Designing a minibinder against a DUF1801 protein

This site poses a problem of mixed chemistry. The target, a DUF1801 domain-containing protein from a Candidatus Saccharibacteria bacterium, presents tyrosines and histidines beside a loop with exposed backbone, so a binder must cover aromatic rings while satisfying polar groups. Every structure and outcome here is computed, and none is measured.

Target sequence: MSKYKTIDEYIEAQPDDAKNRLSEIRKLFHKVLPNTEESIMYDLPAFTVGGYHLYMSGYKNHIGMYPMYGIPELGEEMLPYRGKGTKDALHFKHSEPLPLDLIEKIIKAKDGAG

Starting binder, 65 residues: MTIEEFLSGLEPYERRVARAVLRYPPEFRRAIERAKSQAEALAILDRYIQNFPSPKALEDAMKDQ

Folding the sequences together gives this model.
């Protein structure tokens, strides 16, 4: 929680390939959830949703998004974005298009699940 | 495999989740130690994550780190 104070600081510190993608997801959170609040939790961007938080991360080759638990209706759509990590995480590779339509559905579903 | 080996292969968020699960049942630690691969250990972790009653409950467990 002390490494970054804001999502702006976090994004600036990430690899160049992640910066624009993180910014697009950030904009989408505010589009879908006008009342969402930004913070840094566990050194990651966090957005309030449904009484808890959704998190995103930027890495050299992908964006991570967490947690994906509790939205089984999107399970098939999320399958292409399962990385080598837990099923509670999605990975969006920089080598592939960022699936903003799916991410919007995820944010809406997680808000409704809360 | 060792717990440290398993944790070192996780992204930071997933590592915090795993540490939260490690505080509770000793069965999780023993299952990870018996796992023969990172993939097997991840499947074990996924089962424990799904036992949380809600995303809020998981988040609360992570805050104690």
């Amino acid at each position: 929680m002390s490494k970054y104070k804001t999502i702006d600081e976090y994004i600036e510190a990430q690899p160049d390939d992640a910066k624009n993608r993180l910014s697009e997801i950030r904009k989408l959170f505010h589009k879908v959830l006008p009342n969402t609040e930004e913070s840094i939790m566990y050194d990651l961007p966090a957005f309030t949703v449904g009484g808890y938080h959704l998190y995103m991360s930027g890495y050299k080759n992908h964006i991570g998004m967490y947690p994906m638990y509790g939205i089984p209706e999107l399970g098939e759509e999320m399958l292409p974005y399962r990385g080598k990590g837990t099923k509670d995480a999605l990975h969006f590779k920089h080598s592939e298009p960022l699936p903003l339509d799916l991410i919007e559905k995820i944010i809406k579903a997680k808000d409704g699940a809360g | 495999m060792t717990i440290e080996e398993f944790l070192s292969g996780l992204e930071p968020y997933e590592r915090r989740v795993a540490r939260a699960v490690l505080r509770y049942p000793p069965e999780f630690r023993r299952a990870i130690e018996r796992a023969k691969s990172q993939a097997e250990a991840l499947a074990i972790l996924d089962r424990y994550i799904q036992n949380f009653p809600s995303p809020k409950a998981l988040e609360d467990a992570m805050k104690d780190q």

The binder approaches with helices 2, 4 and 5 and the loop before helix 2. All substitutions are made in the template, meaning the best binder so far.

Variant 1. Glutamate in place of Asp46 is predicted to be very harmful. In helix 4, the aspartate lies against target Thr86 and Lys87 and hydrogen-bonds to the Lys87 backbone. The variant cannot be placed reliably, and since charge is conserved, the extra methylene is the likely problem.

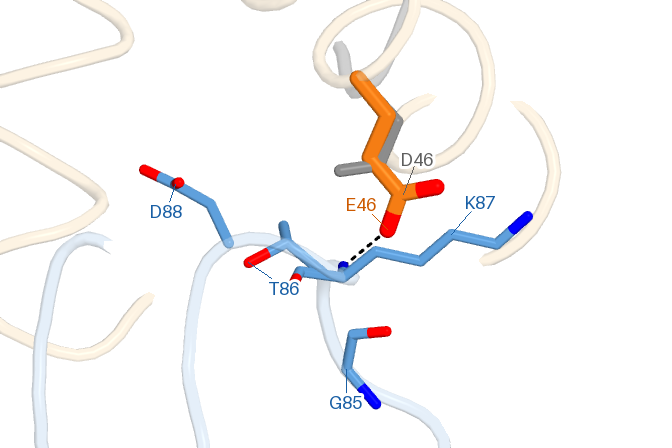
Glutamate in place of Asp46, with the old side chain gray, the new one orange and target residues Gly85 to Asp88 blue. Here and below, any dashes link polar atoms that lie close in one sampled model; the text follows the consensus of the predictions, so the two can differ.

Variant 2. Serine in place of Glu11, with arginine in place of Leu42, gives a large predicted loss. From its loop, Glu11 touches target Tyr59 and hydrogen-bonds to target His62, Tyr66 and His91, while Leu42 in helix 4 covers target Gly85 and Thr86. Serine is probably too short for that network, although the variant's placement is uncertain and arginine may contribute.

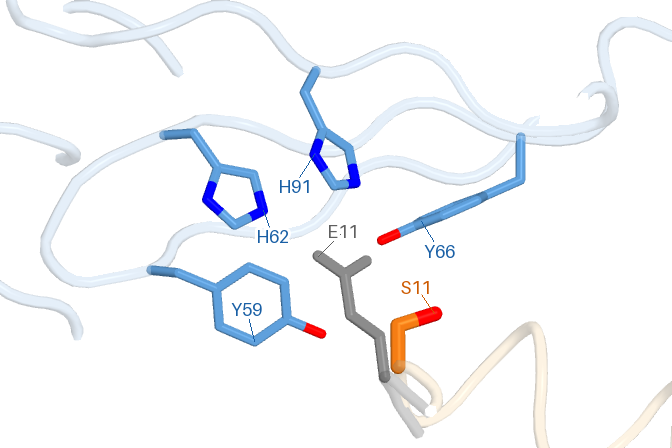
Serine in place of Glu11, overlaid on the template's pose near target His62, Tyr66 and His91.

Variant 3. With aspartate in place of Glu11 and valine in place of Leu42, predicted binding is reduced. No dependable complex emerges. Both side chains keep their character but shorten, so either may fall short of its former partners.

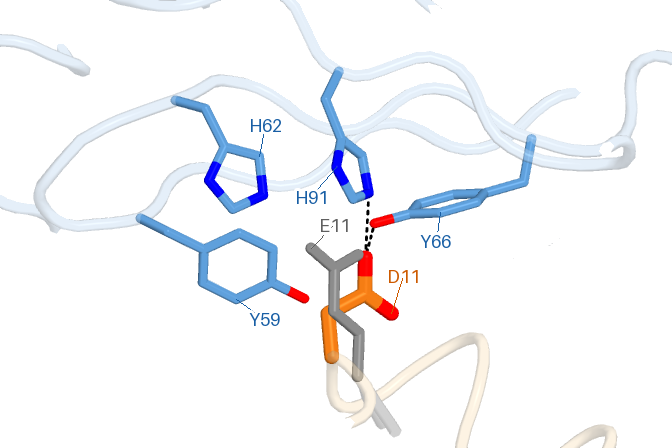
Aspartate in place of Glu11, with target Tyr59, His62, Tyr66 and His91.

Variant 4. Glycine in place of Leu45, glutamate in place of Asp46 and lysine in place of Phe52 make the modelled interaction much weaker. Leu45 rests against target Thr86, whereas Phe52 has no consistent partner. The new contacts are unresolved, but variant 1 suggests that Glu46 alone could account for the loss.

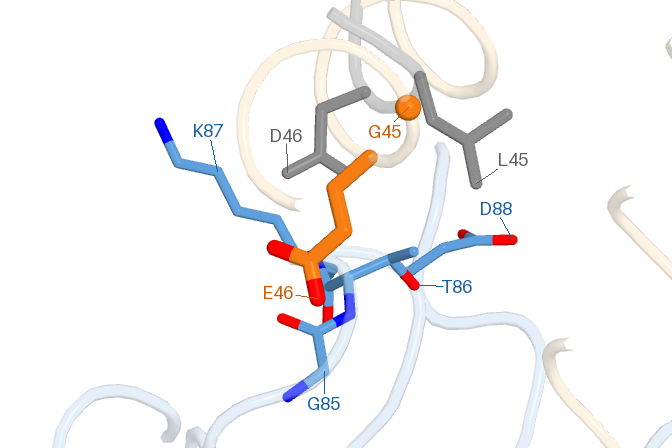
Glutamate in place of Asp46 and glycine in place of Leu45, overlaid on the template's pose near target Thr86 and Lys87.

Variant 5. Glutamine in place of Glu11 is predicted to be harmful. The amide still touches target Tyr59 but loses the hydrogen bonds to target His62, Tyr66 and His91, and binder Leu42 leaves target Thr86. With length conserved, the network appears to need the carboxylate itself.

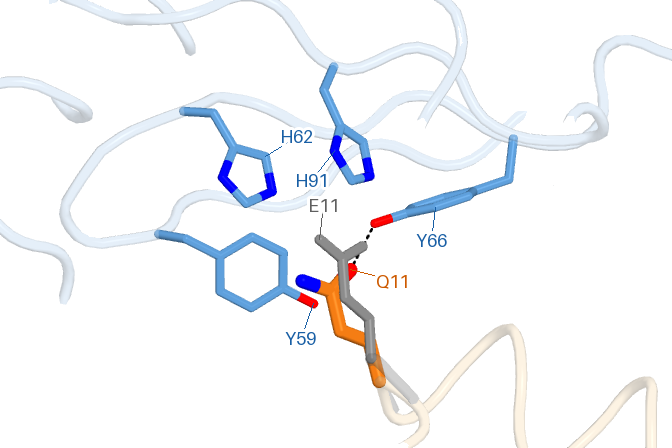
Glutamine in place of Glu11, with target Tyr59, His62, Tyr66 and His91.

Variant 6. Carrying aspartate in place of Glu14 and leucine in place of Phe52, the design is predicted to bind more weakly. Glu14 reaches from helix 2 to hydrogen-bond with both backbone and side chain of target Thr86. Aspartate may not span that gap, but the geometry is unsettled and neither substitution is isolated.

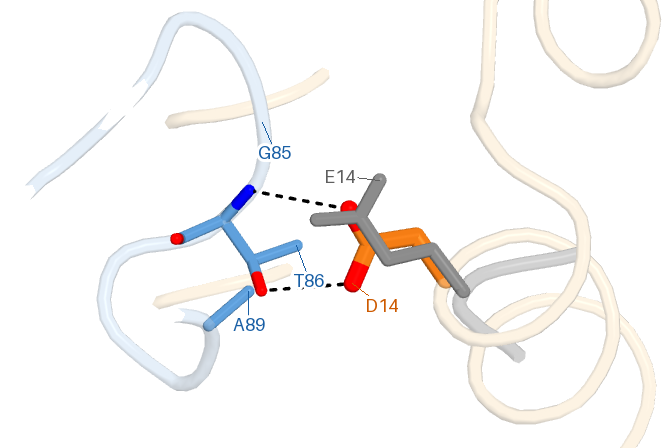
Aspartate in place of Glu14, with target Gly85, Thr86 and Ala89.

Variant 7. Tryptophan in place of Tyr13, with histidine in place of Phe52, sharply reduces predicted binding. Tyr13, in helix 2, nestles among target Leu44, Tyr55 and Tyr66. An indole may be too bulky there, though no trustworthy arrangement shows this and His52 could also matter.

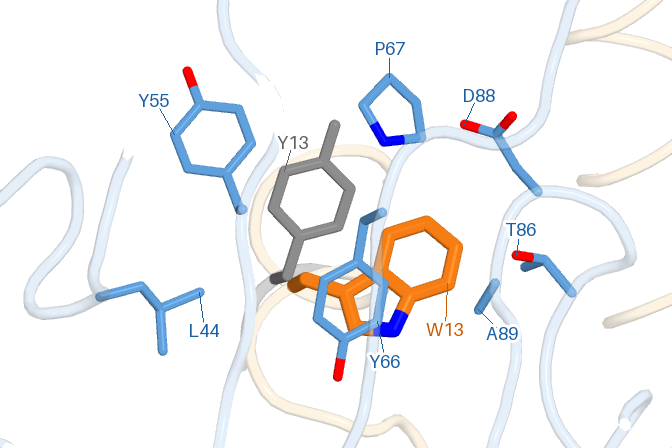
Tryptophan in place of Tyr13, overlaid on the template's pose near target Leu44, Tyr55 and Tyr66.

Variant 8. Alanine in place of Leu45 and isoleucine in place of Pro55 bring a large predicted loss. The binder finds no definite position. Alanine probably gives up contact with target Thr86, while branched isoleucine may sit poorly where proline starts helix 5 against target Tyr52.

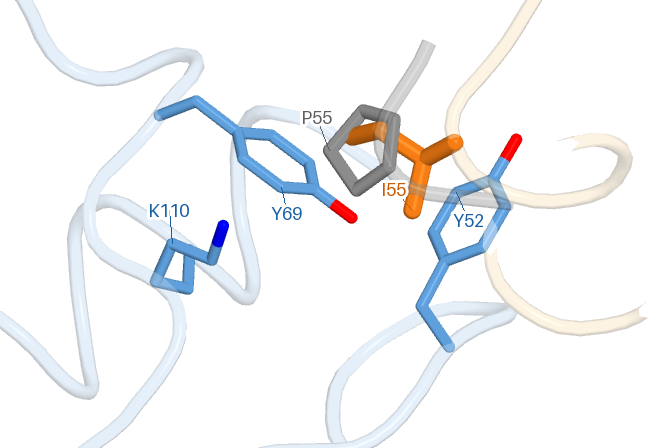
Isoleucine in place of Pro55, with target Tyr52, Tyr69 and Lys110.

Variant 9. With glutamine in place of Leu42, methionine in place of Gln50 and isoleucine in place of Met62, the modelled interaction gets weaker. Gln42 gains a hydrogen bond to the target's Lys84 backbone, and Ile62 preserves the helix 5 contact with target Tyr42. However, Met50 only grazes target Tyr69, which Gln50 lay against, and binder Tyr13 leaves target Leu44. The lost packing may outweigh the new bond.

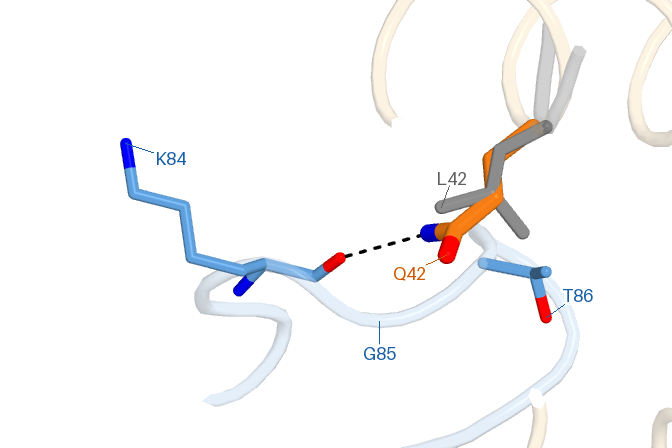
Glutamine in place of Leu42, with target Lys84, Gly85 and Thr86.

Variant 10. Aspartate in place of Leu42, together with alanine in place of Pro55, is predicted to be very harmful. Setting a charge against target Gly85 and Thr86 could be costly, as could removing the proline ring from target Tyr52. The model is too uncertain to distinguish these.

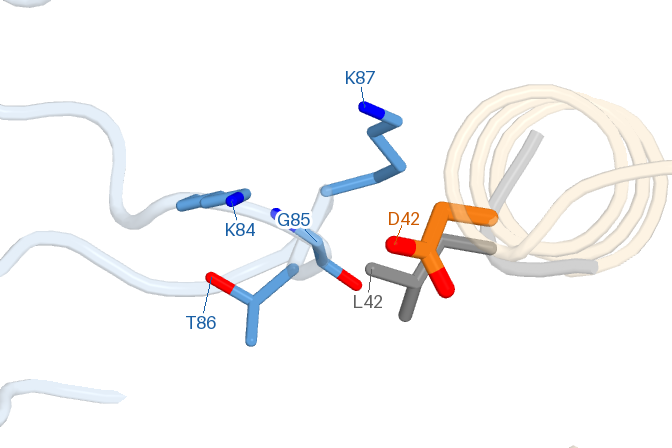
Aspartate in place of Leu42, with target residues Lys84 to Lys87.

Variant 11. Tryptophan in place of Asp46 greatly reduces predicted binding. No reliable binding mode remains. The indole cannot accept a hydrogen bond from the target's Lys87 backbone as aspartate can, and this result, like variant 1, suggests that only a short side chain fits.

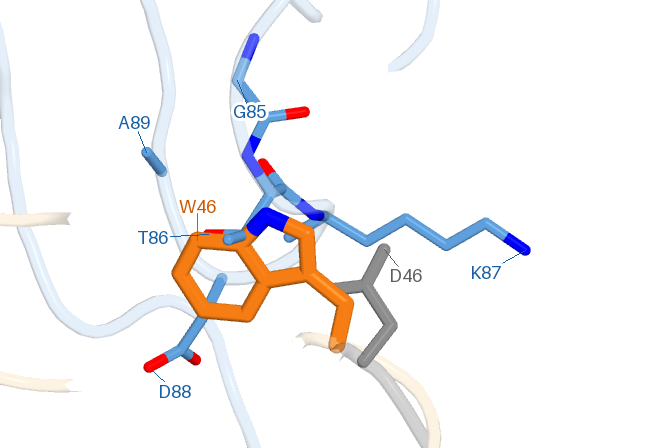
Tryptophan in place of Asp46, overlaid on the template's pose near target Thr86, Lys87 and Asp88.

Variant 12. Given aspartate in place of both Glu11 and Glu14, plus alanine in place of Pro55, the design is predicted to bind far more weakly. Its contacts cannot be assigned, but shortening both acids plausibly strains the bonds to the target's histidines and Thr86 at once.

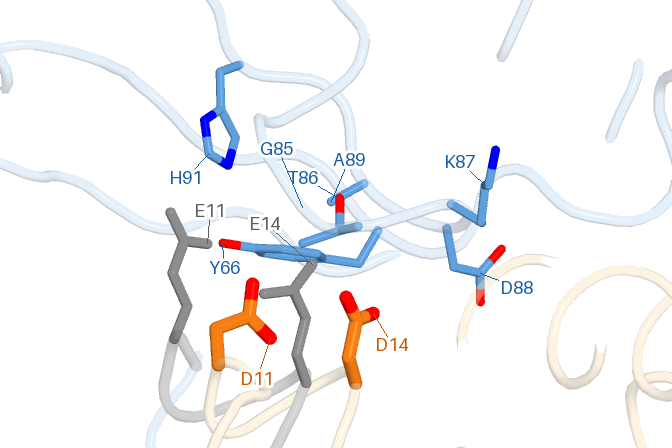
Aspartate in place of Glu11 and Glu14, with target Tyr66, Thr86 and His91.

Variant 13. Aspartate in place of Glu59 gives a predicted gain and becomes part of the template. This helix 5 acid still touches target Tyr52 and hydrogen-bonds to the side chains of target His53 and Tyr55, though it loses the His53 backbone bond. Binder Lys63 now meets target Met41 and forms a backbone hydrogen bond with target Tyr42, suggesting that the shorter acid lets the helix settle closer.

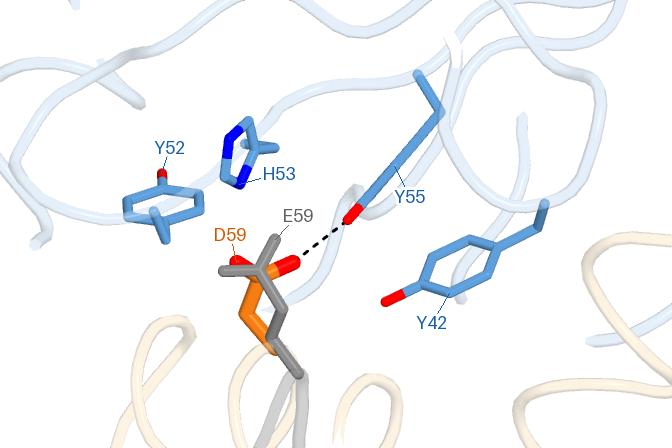
Aspartate in place of Glu59, with target Tyr42, Tyr52, His53 and Tyr55.

Variant 14. Valine in place of both Tyr13 and Ile49 makes the modelled interaction much weaker. In the template, Tyr13 fills the space by target Leu44, Tyr55 and Tyr66, and Ile49 in helix 4 touches target Asp88. The smaller valines probably leave gaps, although their positions are uncertain.

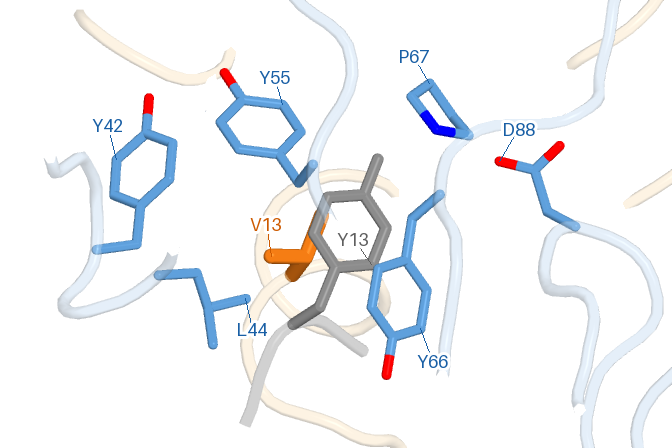
Valine in place of Tyr13, with target Leu44, Tyr55 and Tyr66.

Variant 15. With valine in place of Pro12, glutamate in place of Arg16 and serine in place of Pro55, predicted binding is improved, and all three carry forward. In helix 2, where proline only brushed target Tyr59, Val12 forms a backbone hydrogen bond to it, plausibly through the newly available amide hydrogen. It also takes over contact with target Leu44 from binder Tyr13. Glu16 stays against target Tyr42, and Ser55 keeps target Tyr52 while adding a hydrogen bond to target Lys110. Elsewhere, binder Glu11 regains packing with target His91, and binder Glu14 and Gln50 pick up hydrogen bonds to target Thr86 and Tyr69, respectively. No single substitution can take the credit.

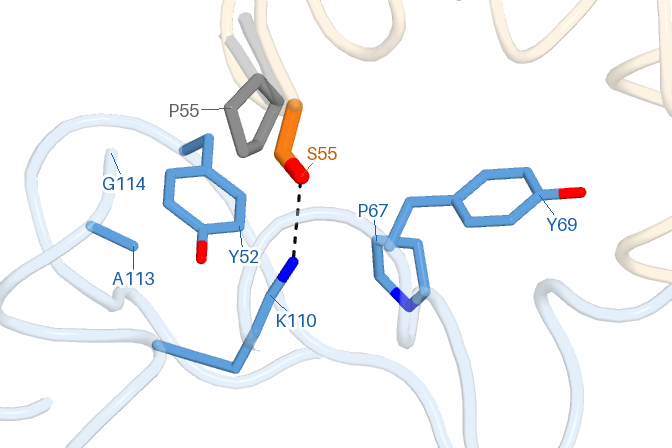
Serine in place of Pro55, with target Tyr52, Tyr69 and Lys110.

Variant 16. Lysine in place of Tyr24 and glutamine in place of Leu42 produce a large predicted loss. Gln42 keeps target Gly85 and bonds to the target's Lys84 backbone, but binder Leu45 and Lys56 leave target Thr86 and Tyr52, and binder Gln50 loses its bond to target Tyr69. Loop position 24 makes no lasting target contact, so any effect there is presumably through the binder's fold.

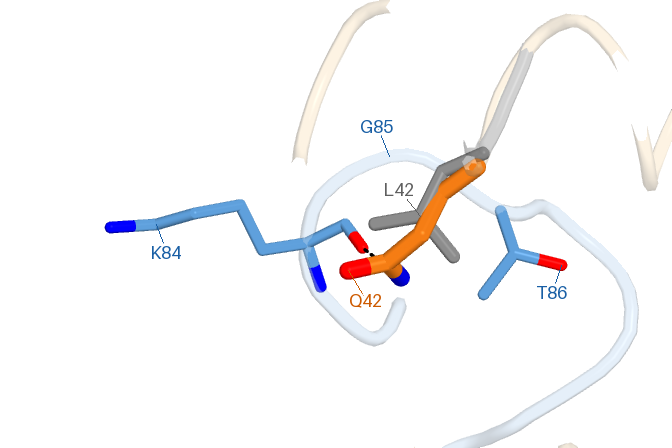
Glutamine in place of Leu42, beside target Lys84, Gly85 and Thr86.

Variant 17. Glutamate in place of Ala31, with glutamine in place of Leu42, leaves predicted binding essentially unchanged. Gln42 trades contact with target Gly85 for the bond to the target's Lys84 backbone, while position 31 in helix 3 stays off the interface. This points toward Lys24 as the previous variant's problem, unless Glu31 masks a cost of Gln42.

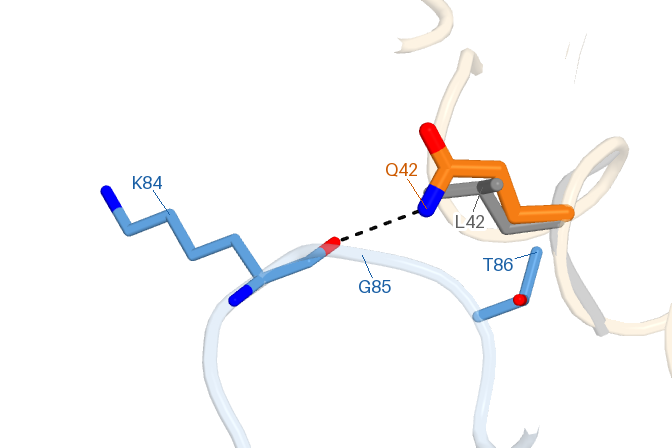
Glutamine in place of Leu42, near target Lys84, Gly85 and Thr86.

Variant 18. Glutamate in place of both Ala31 and Ala39 is predicted to be helpful, and both are kept. Neither position, in helices 3 and 4, consistently touches the target before or after, so the contacts do not explain the gain.

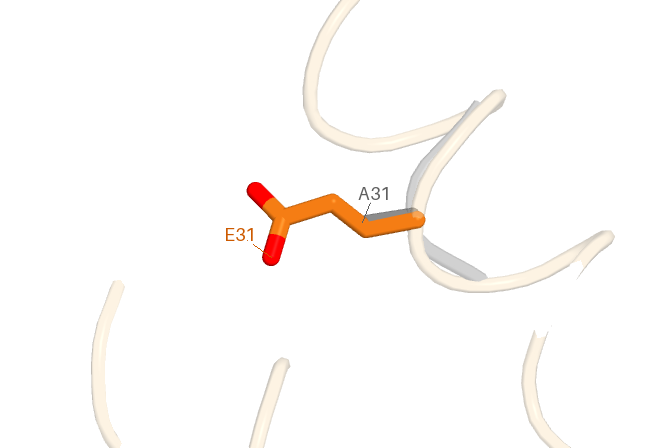
Glutamate in place of Ala31, with no target residue close enough to draw.

Variant 18 is the best design overall and is predicted to bind far more tightly than the start, with a confidently modelled interface. It carries Val12, Glu16, Glu31, Glu39, Ser55 and Asp59.

Final sequence: MTIEEFLSGLEVYEREVARAVLRYPPEFRREIERAKSQEEALAILDRYIQNFPSSKALDDAMKDQ

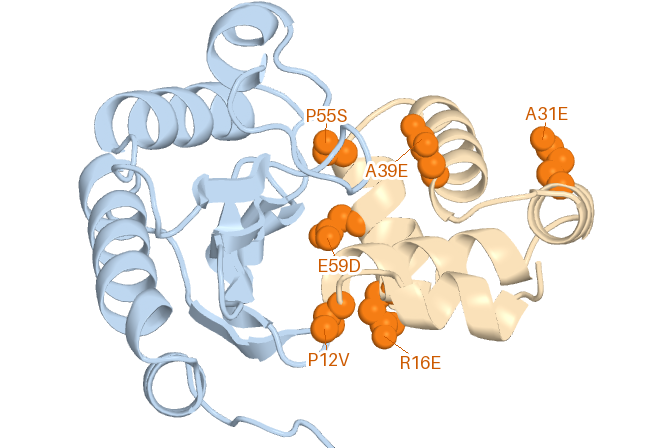
The final complex, with the target pale blue, the binder pale orange and side chains that differ from the start as orange spheres.

The predictions favor acids whose length matches their site. That means glutamate at binder position 11 for target His62, Tyr66 and His91, and probably at 14 for target Thr86, but aspartate at 46 for the target's Lys87 backbone and at 59 for target His53 and Tyr55.

Around these, the favored binder sets Tyr13 against target Tyr55 and Tyr66, runs Leu42, Leu45 and Ile49 along the target's Gly85 to Asp88 loop, and brings Met62 and Lys63 to target Tyr42 and Met41. Binder Val12, Glu16 and Ser55 are supported only as a group, and glutamine can be tolerated at 42. The predictions argue most directly against neutralizing binder Glu11 or enlarging Asp46, and, from combined substitutions, against resizing Tyr13, trimming Leu45 or placing a charge at 42.